# Mutating a nanobody against a bacterial DUF1902 protein

The starting design is a 119-residue nanobody modelled against a bacterial DUF1902 domain-containing protein.

Target sequence: MKPLEFYVTAVWDAEAGVWVSESDIIGLHVEAASLDEFEAAAAELGPQLILENHITKRDLSQRSLSELIPWIKFHTPQRGGATAA

Starting nanobody: EVQLQESGGGLVQAGGSLRLSCAASGRTSSIYIVGWFRQAPGKEREFVAEILLSLGVTYYADSVKGRFTISRDNAKNTVYLQMNSLKPEDTAVYYCAARAIGRNPGDYWGQGTQVTVSS

Predicted complex (target, then binder):
Amino acid sequence: MKPLEFYVTAVWDAEAGVWVSESDIIGLHVEAASLDEFEAAAAELGPQLILENHITKRDLSQRSLSELIPWIKFHTPQRGGATAA
Amino acid sequence: EVQLQESGGGLVQAGGSLRLSCAASGRTSSIYIVGWFRQAPGKEREFVAEILLSLGVTYYADSVKGRFTISRDNAKNTVYLQMNSLKPEDTAVYYCAARAIGRNPGDYWGQGTQVTVSS
Repeated sequence: MKPLEFYVTAVWDAEAGVWVSESDIIGLHVEAASLDEFEAAAAELGPQLILENHITKRDLSQRSLSELIPWIKFHTPQRGGATAA
Repeated sequence: EVQLQESGGGLVQAGGSLRLSCAASGRTSSIYIVGWFRQAPGKEREFVAEILLSLGVTYYADSVKGRFTISRDNAKNTVYLQMNSLKPEDTAVYYCAARAIGRNPGDYWGQGTQVTVSS
């Protein structure tokens, strides 16, 4: 079985003035004014969406949470790392 | 980044109970899984229990199922391990560990708390 790998990238949307998520986690859509808020939302929503959309019930019965929800790679924020804060 | 502090360990007779606490501080909003591990002298560290903080979903090692219960209080940034029906084989240093996402990802470990179960 191939190891599960997922990523999340915060991409700055200058017109809306928010960080917007780009991810291979099905269903993950985050918008936040700051990277701190973005991280908190990704930490809350990402793992549960992985369980809901990427993991089978058999996997849940046979494997630990830390095996099923691996490290979620947080890529370097995009748009030159613009740091308003 | 994230600091974890275990408490609640001690000496207890077989059949007794203990409740361990793991208090998190720092960037706690990035934590999504907290778990307990234990290590007896001369043995490798082994998984005990874990909880997904957002949903409260839990998973236990076979050796502790039905005796140990992991729970969380997200408002206090604290995870608990209720250990019932303790056996001498449960004697170990118990470690809390947290998995975090974000700009400072990783697994973070506490210093450990000793649990000793006498027969």

Numbering runs sequentially along each chain and follows no antibody scheme. Every structure here is computed, as is every verdict on whether binding rises, falls or holds; nothing is measured.

All three CDR loops meet the target. In CDR1, R27 forms salt bridges with target D36 and E39, Y32 lies against P47 and I69, and I33 touches L65 and I69. In CDR2, E50 hydrogen-bonds to the backbone of target L65 and S66, L52 meets P47 and I69, and Y59 covers R63 and S64. In CDR3, I101 nestles among target A42, A43, I72 and F74, while R103 also pairs with D36 and E39.

Each round mutates the incumbent, the best design so far. Mutated positions always belong to the nanobody, and the residues they contact belong to the target.

## Round 1: S54->R and R103->W

Is it true that the S54->R, R103->W variant and the incumbent bind about equally? Yes, the prediction is about equal.

R54 touches target E44 as serine does, without forming a salt bridge. W103 keeps the contacts with L35 and F74 but gives up the salt bridges to D36 and E39, which suggests those are dispensable. The starting design stays.

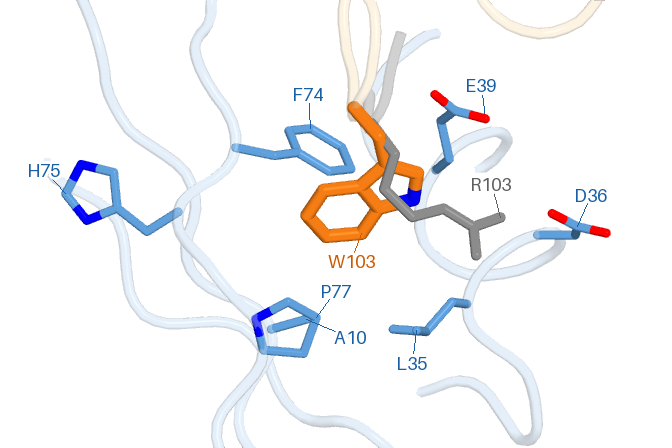
R103->W near target L35, D36, E39 and F74, with the old side chain gray, the new one orange and target residues blue. Throughout, dashed lines are the polar contacts of just the one model drawn; the text follows the consensus of the predictions, so the two can differ.

## Round 2: R103->S and D107->A

Is R103->S with D107->A worth making? Not for binding, where no real change is expected.

S103 only grazes target F74, and A107 loses the aspartate's contact with W71. Nanobody I101 picks up E39 while S29 leaves A40. Neither charged side chain seems essential, but neither mutation is kept.

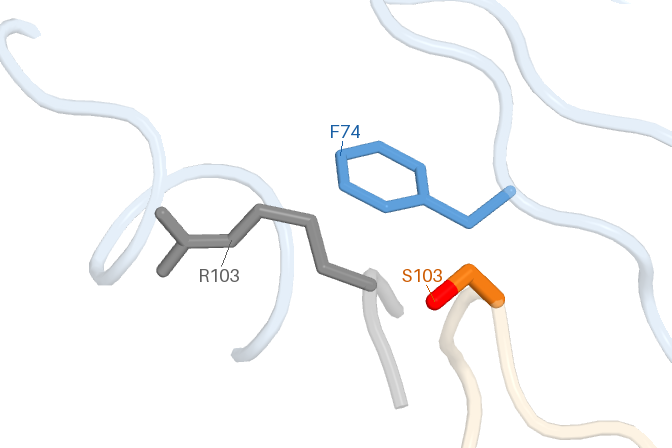
R103->S beside target F74, with the old binder laid onto the new pose.

## Round 3: I33->L and R103->S

Would swapping in I33->L and R103->S be an upgrade? Yes, a predicted upgrade in binding.

Moving the side-chain branch outward shifts position 33 from target L65 and I69 to L65 and S66. S103 again just brushes F74, and nanobody R99 gains a hydrogen bond to the I69 backbone. Since R103->S brought no gain in round 2, leucine is the likelier cause, though it is not tested alone. Both mutations enter the incumbent.

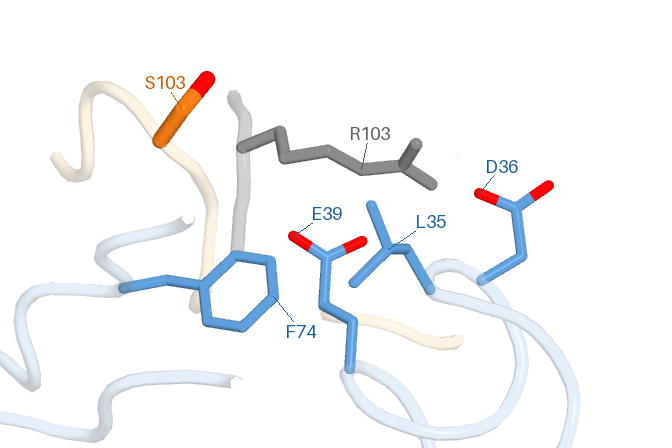
R103->S with target L35, D36, E39 and F74.

## Round 4: L33->I and R99->P

Does L33->I with R99->P count as a gain, a loss or neutral? It is a large predicted loss, and the model finds no reliable placement for the nanobody.

In the incumbent, L33 meets target L65 and S66, while R99 touches W71 and hydrogen-bonds to the backbone of S66 and I69. Proline cannot donate those bonds and constrains CDR3. It is the stronger suspect, because the starting design docks with I33. The incumbent stands.

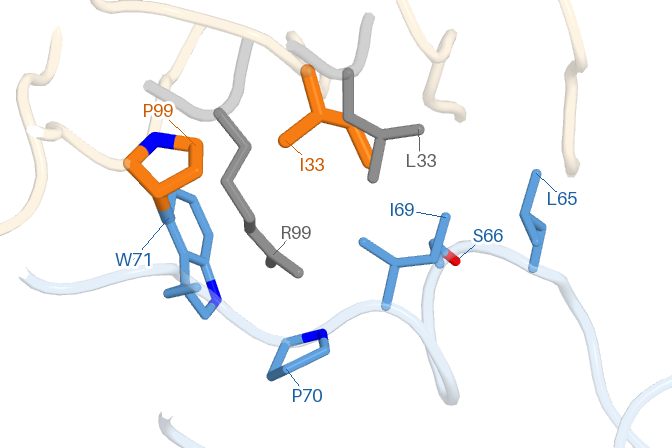
R99->P and L33->I with target L65, S66, I69, P70 and W71.

## Round 5: Y32->P and L52->N

What do Y32->P and L52->N do to complex formation? They are predicted to disfavor it strongly, leaving no dependable pose.

Y32 lies against target P47, I69 and I72 and hydrogen-bonds to the I72 backbone, and L52 also rests on P47. Removing the ring and making its partner polar probably strips the cover from this hydrophobic patch. Both mutations are dropped.

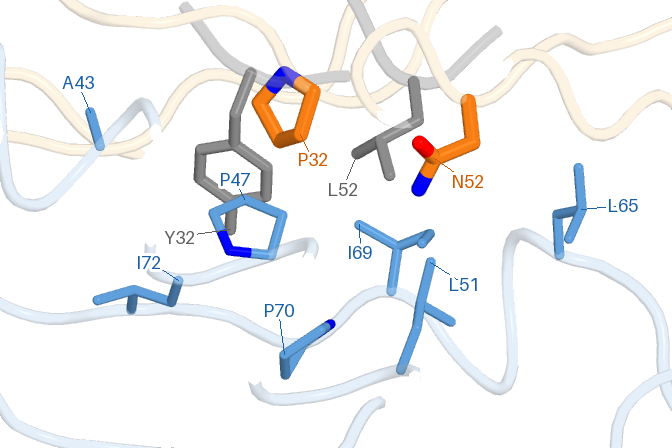
Y32->P and L52->N with target P47, L51, L65, I69 and I72.

## Round 6: Y32->I and Y59->L

Does the Y32->I, Y59->L variant gain or lose affinity? It is predicted to lose a great deal, and its position on the target is uncertain.

Y32 normally spans target P47, I69 and I72, and Y59 covers R63 and S64. The replacements are hydrophobic but lack tyrosine's flat ring and hydroxyl, so greasiness alone seems insufficient at one or both sites. The tyrosines stay.

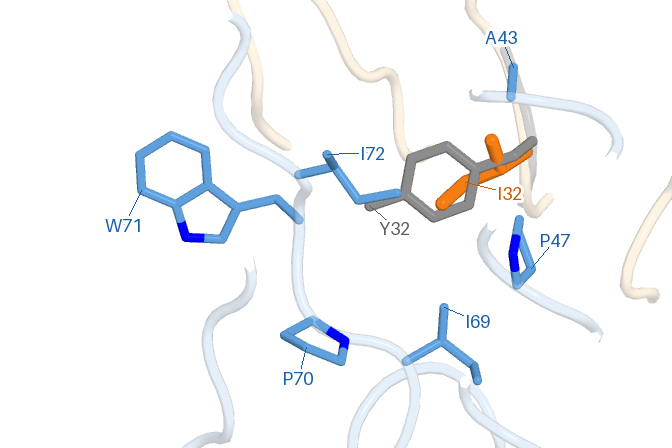
Y32->I with target A43, P47, I69, P70 and I72.

## Round 7: E50->Y and Y59->F

True or false: E50->Y with Y59->F leaves binding about the same? False, the variant is predicted to bind worse.

E50 hydrogen-bonds to the target's L65 and S66 backbone and the S66 side chain. Y50 keeps only the S66 backbone bond and leans toward I69 and P70, while F59 moves from R63 and S64 to L65. The pose shifts, pulling nanobody L33 off L65 and S66, and L52 off P47. New contacts elsewhere apparently fail to compensate, and the incumbent holds.

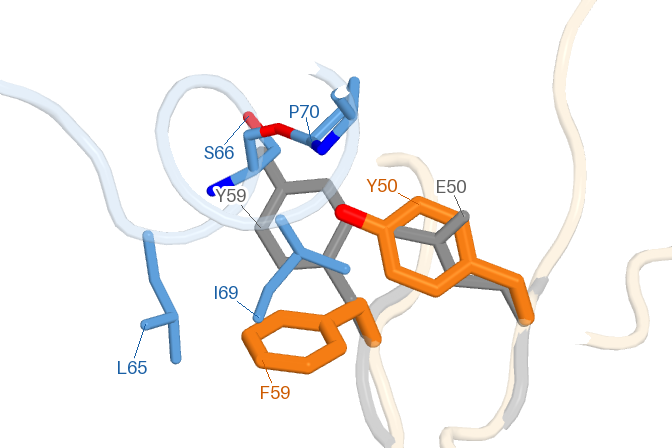
E50->Y and Y59->F with target L65, S66, I69 and P70, the old binder laid onto the new pose.

## Round 8: S30->Y and E50->F

Are S30->Y and E50->F worth trying? Probably not; predicted binding falls sharply, and no convincing complex emerges.

Phenylalanine has no polar atom to take over E50's hydrogen bonds to target L65 and S66, which plausibly explains the fall. Tyrosine also adds bulk where S30 touches E39, so the blame may be shared. Neither is kept.

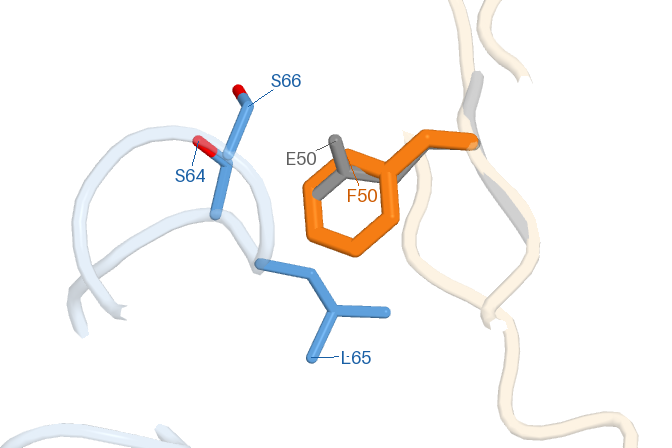
E50->F with target S64, L65 and S66.

## Round 9: S29->F and S54->R

Suppose S29->F and S54->R go in: is that an upgrade? No, predicted binding is more of a wash.

S29 only skims target A40 and A43, whereas F29 lies along D36, E39 and A40. R54 still touches E44 but loses serine's hydrogen bond to its backbone. An aromatic ring may gain little on so acidic a surface. The incumbent is unchanged.

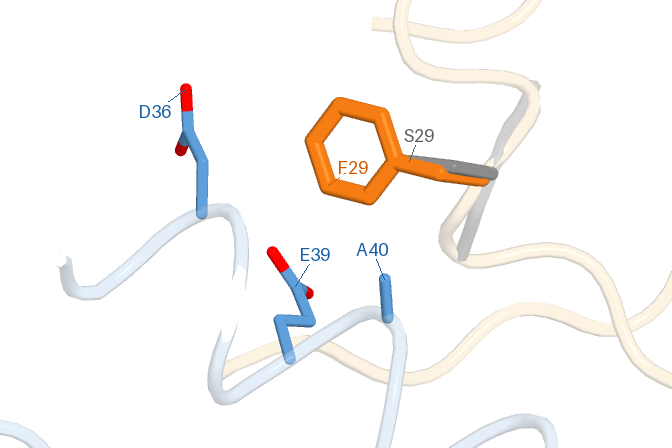
S29->F with target D36, E39 and A40.

## Round 10: V57->L and R99->K

Is V57->L with R99->K a gain, a loss or neutral for binding? The prediction is a gain.

L57 meets target L65 as valine does, and its extra carbon may improve the fit. K99 keeps contact with S66 but loses arginine's backbone hydrogen bonds and its contact with W71, which nanobody P105 now touches. These contacts do not clearly explain the gain. They do suggest that round 4 reflects proline's rigidity more than lost arginine bonds. Both mutations are carried forward.

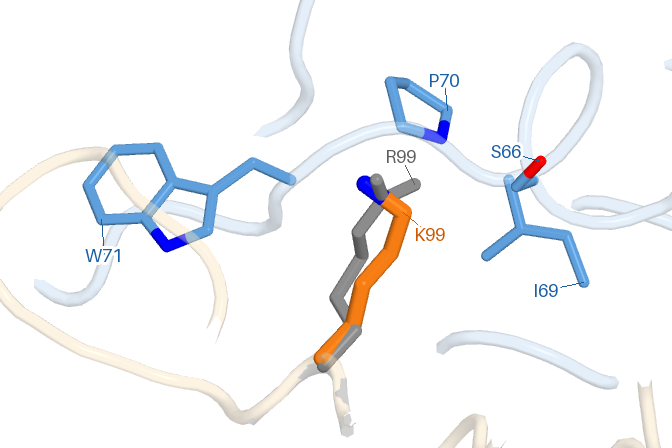
R99->K with target S66, I69, P70 and W71.

## Round 11: E50->D and P105->R

How do E50->D and P105->R affect complex formation? They are predicted to favor it.

D50 preserves glutamate's hydrogen bonds to target L65 and S66 with a shorter side chain, while R105 has less contact with W71 than proline. Nanobody Y59 gains a hydrogen bond to the Q62 backbone and framework F47 reaches S64, though L52 leaves I69. The shorter acid may let this side settle closer, but the two effects cannot be separated. The variant becomes the incumbent.

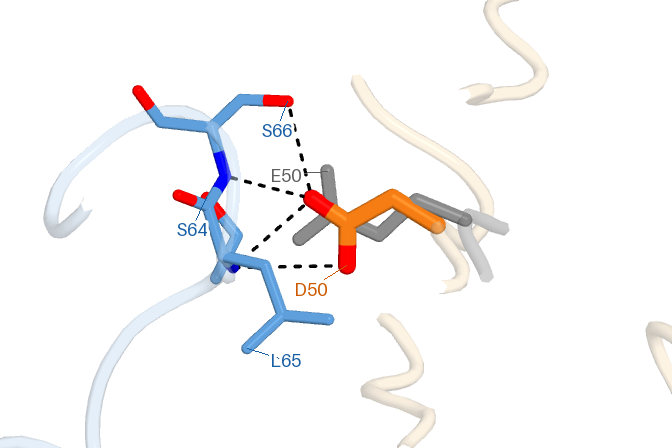
E50->D with target S64, L65 and S66.

## Round 12: I101->M and G102->Q

Is affinity gained or lost with I101->M and G102->Q? Much of it is lost, by prediction.

M101 still reaches target V8, I72 and F74, trading E39 for A42 and A43. Q102 touches W71 but loses glycine's backbone hydrogen bonds to W71, I72 and F74. Glycine's flexibility probably lets CDR3 pair with this target strand, although methionine may also fit less well. Both are discarded.

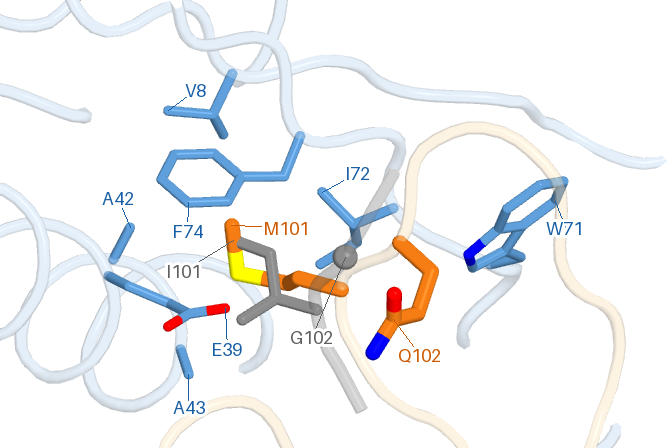
I101->M and G102->Q with target V8, A42, A43, W71, I72 and F74.

## Round 13: L33->I and D50->L

Do the L33->I, D50->L variant and the incumbent bind about equally? No, the variant is predicted to bind far worse, with no trustworthy pose.

Leucine resembles aspartate in shape but cannot accept hydrogen bonds from target L65 and S66. L33, which touches the same residues, changes too. Taken with rounds 7 and 8, the result points to a need for a carboxylate at position 50. The incumbent stays.

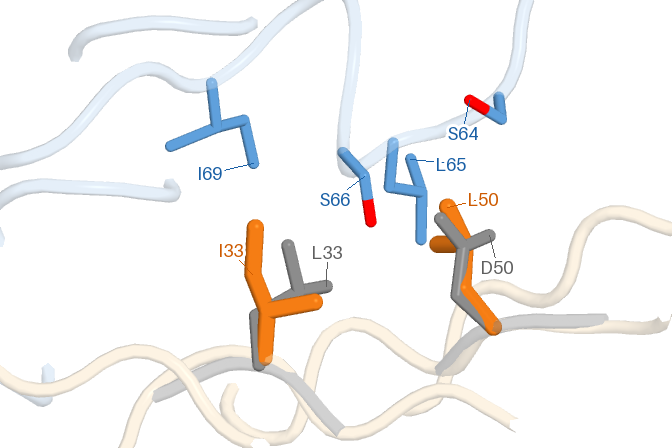
D50->L and L33->I with target S64, L65, S66 and I69.

## Round 14: R27->Y and I101->L

Would R27->Y with I101->L pay off? Probably not; a steep drop in binding is predicted.

Y27 hydrogen-bonds to target D36 and E39, but arginine's salt bridges are gone. L101 keeps E39, I72 and F74 and adds A42 and A43, yet no longer reaches V8. With S103 in place, losing R27 leaves the acidic pair without a charged partner, which may matter as much as the changed hydrophobic fit. Neither mutation is kept.

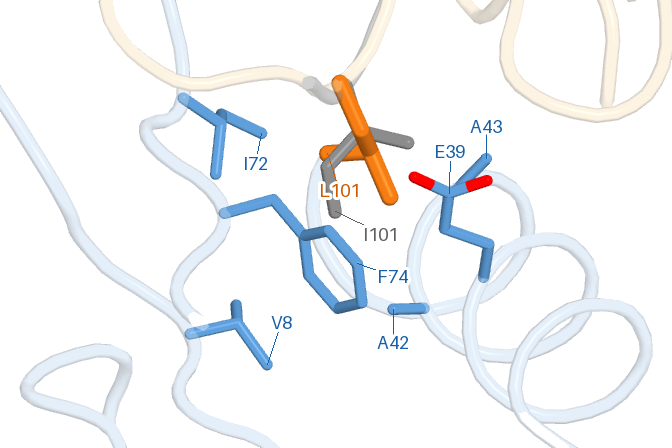
I101->L with target V8, E39, A42, A43, I72 and F74.

## Round 15: L52->G and G106->D

If L52->G and G106->D are swapped in, is binding upgraded? No, it is a major predicted downgrade, and the nanobody cannot be placed with confidence.

Glycine removes the side chain resting on target P47. Aspartate adds charge and restricts the backbone where G106 passes lightly by W71. Either could unsettle the interface, and the incumbent remains.

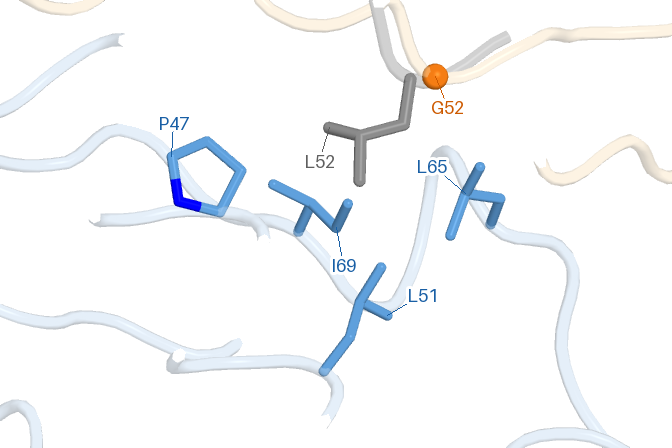
L52->G with target P47, L51, L65 and I69.

## Round 16: L52->D and L55->A

Where do L52->D and L55->A fall: gain, loss or neutral? They give a large predicted loss, without a credible pose.

Aspartate puts a charge where leucine covers target P47, and alanine shortens the side chain touching Q48. Asparagine, glycine and aspartate at position 52 all accompany large losses, suggesting it needs hydrophobic bulk, though each comes with a second mutation. Both leucines stay.

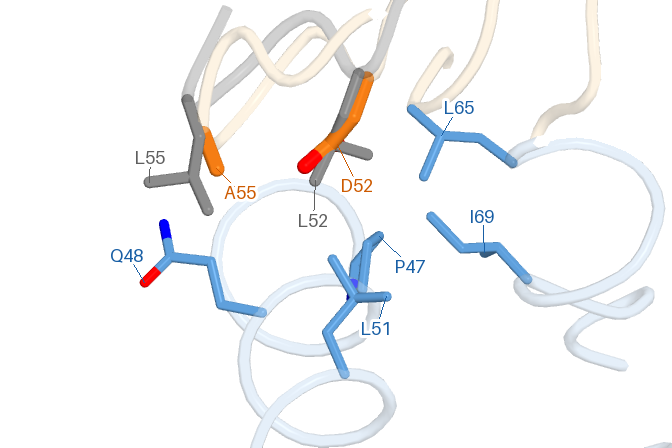
L52->D and L55->A with target P47, Q48, L51, L65 and I69.

## Round 17: L33->I and G106->T

What becomes of the complex with L33->I and G106->T? Its formation is predicted to be less favorable.

I33 moves from target S66 back to I69 while keeping L65, and T106, like glycine, hardly meets W71. Nanobody K99 loses S66 and G102 loses its hydrogen bond to W71, despite a new salt bridge from R105 to target E5. This fits a preference for L33, though threonine may also distort CDR3. The incumbent holds.

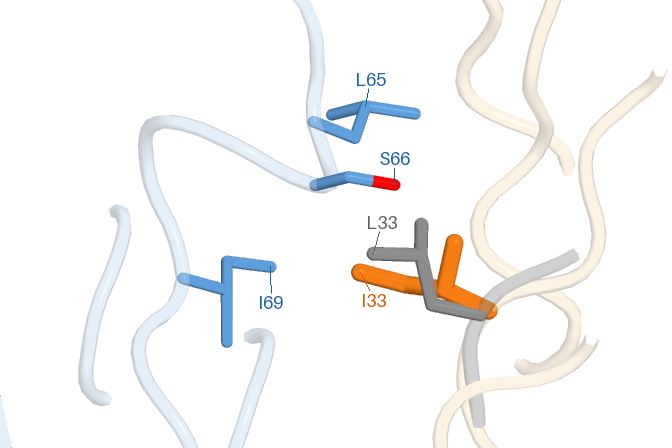
L33->I with target L65, S66 and I69.

## Round 18: Y59->L and R105->P

Do Y59->L and R105->P raise or lower affinity? They lower predicted affinity greatly.

L59 touches target S64 and L65 but abandons R63 and Q62, including the backbone hydrogen bond. P105 rests against W71 and K73. Nanobody D50 loses its bond to the S66 side chain, and G102 its bond to W71. Earlier incumbents carry P105, so losing tyrosine is the likelier cause. Both mutations are dropped.

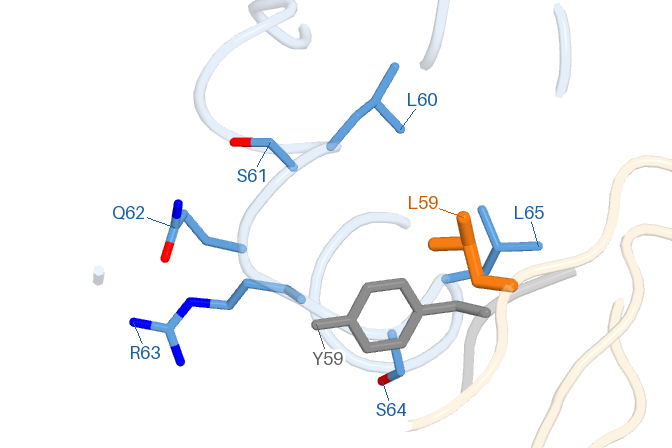
Y59->L with target Q62, R63, S64 and L65.

## The resulting design

The best design overall comes from round 11 and carries I33->L, E50->D, V57->L, R99->K, R103->S and P105->R. It is predicted to bind far better than the start, with moderate confidence in the modelled interface.

Final nanobody: EVQLQESGGGLVQAGGSLRLSCAASGRTSSIYLVGWFRQAPGKEREFVADILLSLGLTYYADSVKGRFTISRDNAKNTVYLQMNSLKPEDTAVYYCAAKAIGSNRGDYWGQGTQVTVSS

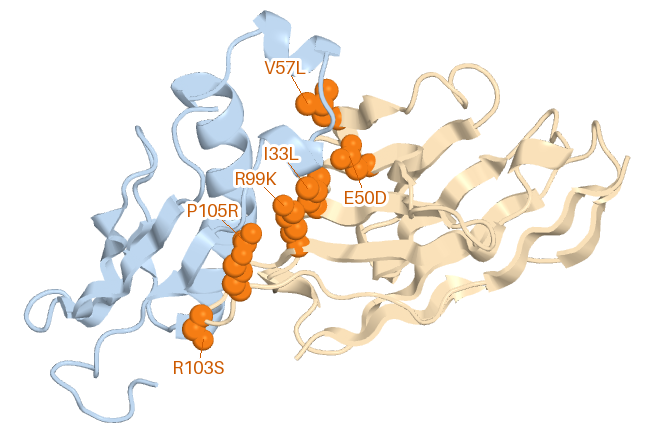
The final complex, target pale blue and nanobody pale orange, with side chains that differ from the start as orange spheres.

## What this target wants from a binder

Because the mutations come in pairs, single-position preferences are inferences. Along target Q62 to S66, the predictions favor a carboxylate at nanobody position 50 to accept hydrogen bonds, with aspartate in the best design. Around it they favor tyrosine at 59 and leucines at 33 and 57 against L65.

Over the hydrophobic patch around target P47, I69 and I72, they favor Y32 and L52. At the strand carrying I72 and F74, they favor I101 for packing and G102 for backbone pairing. R27 is worth keeping opposite D36 and E39, whereas positions 29, 54 and 103 tolerate quite different side chains.

The predictions argue against aromatic or nonpolar residues at 50, polar residues or glycine at 52, proline at 99, and replacing either Y32 or Y59. They favor modest changes of shape that preserve the chemistry of the central contacts.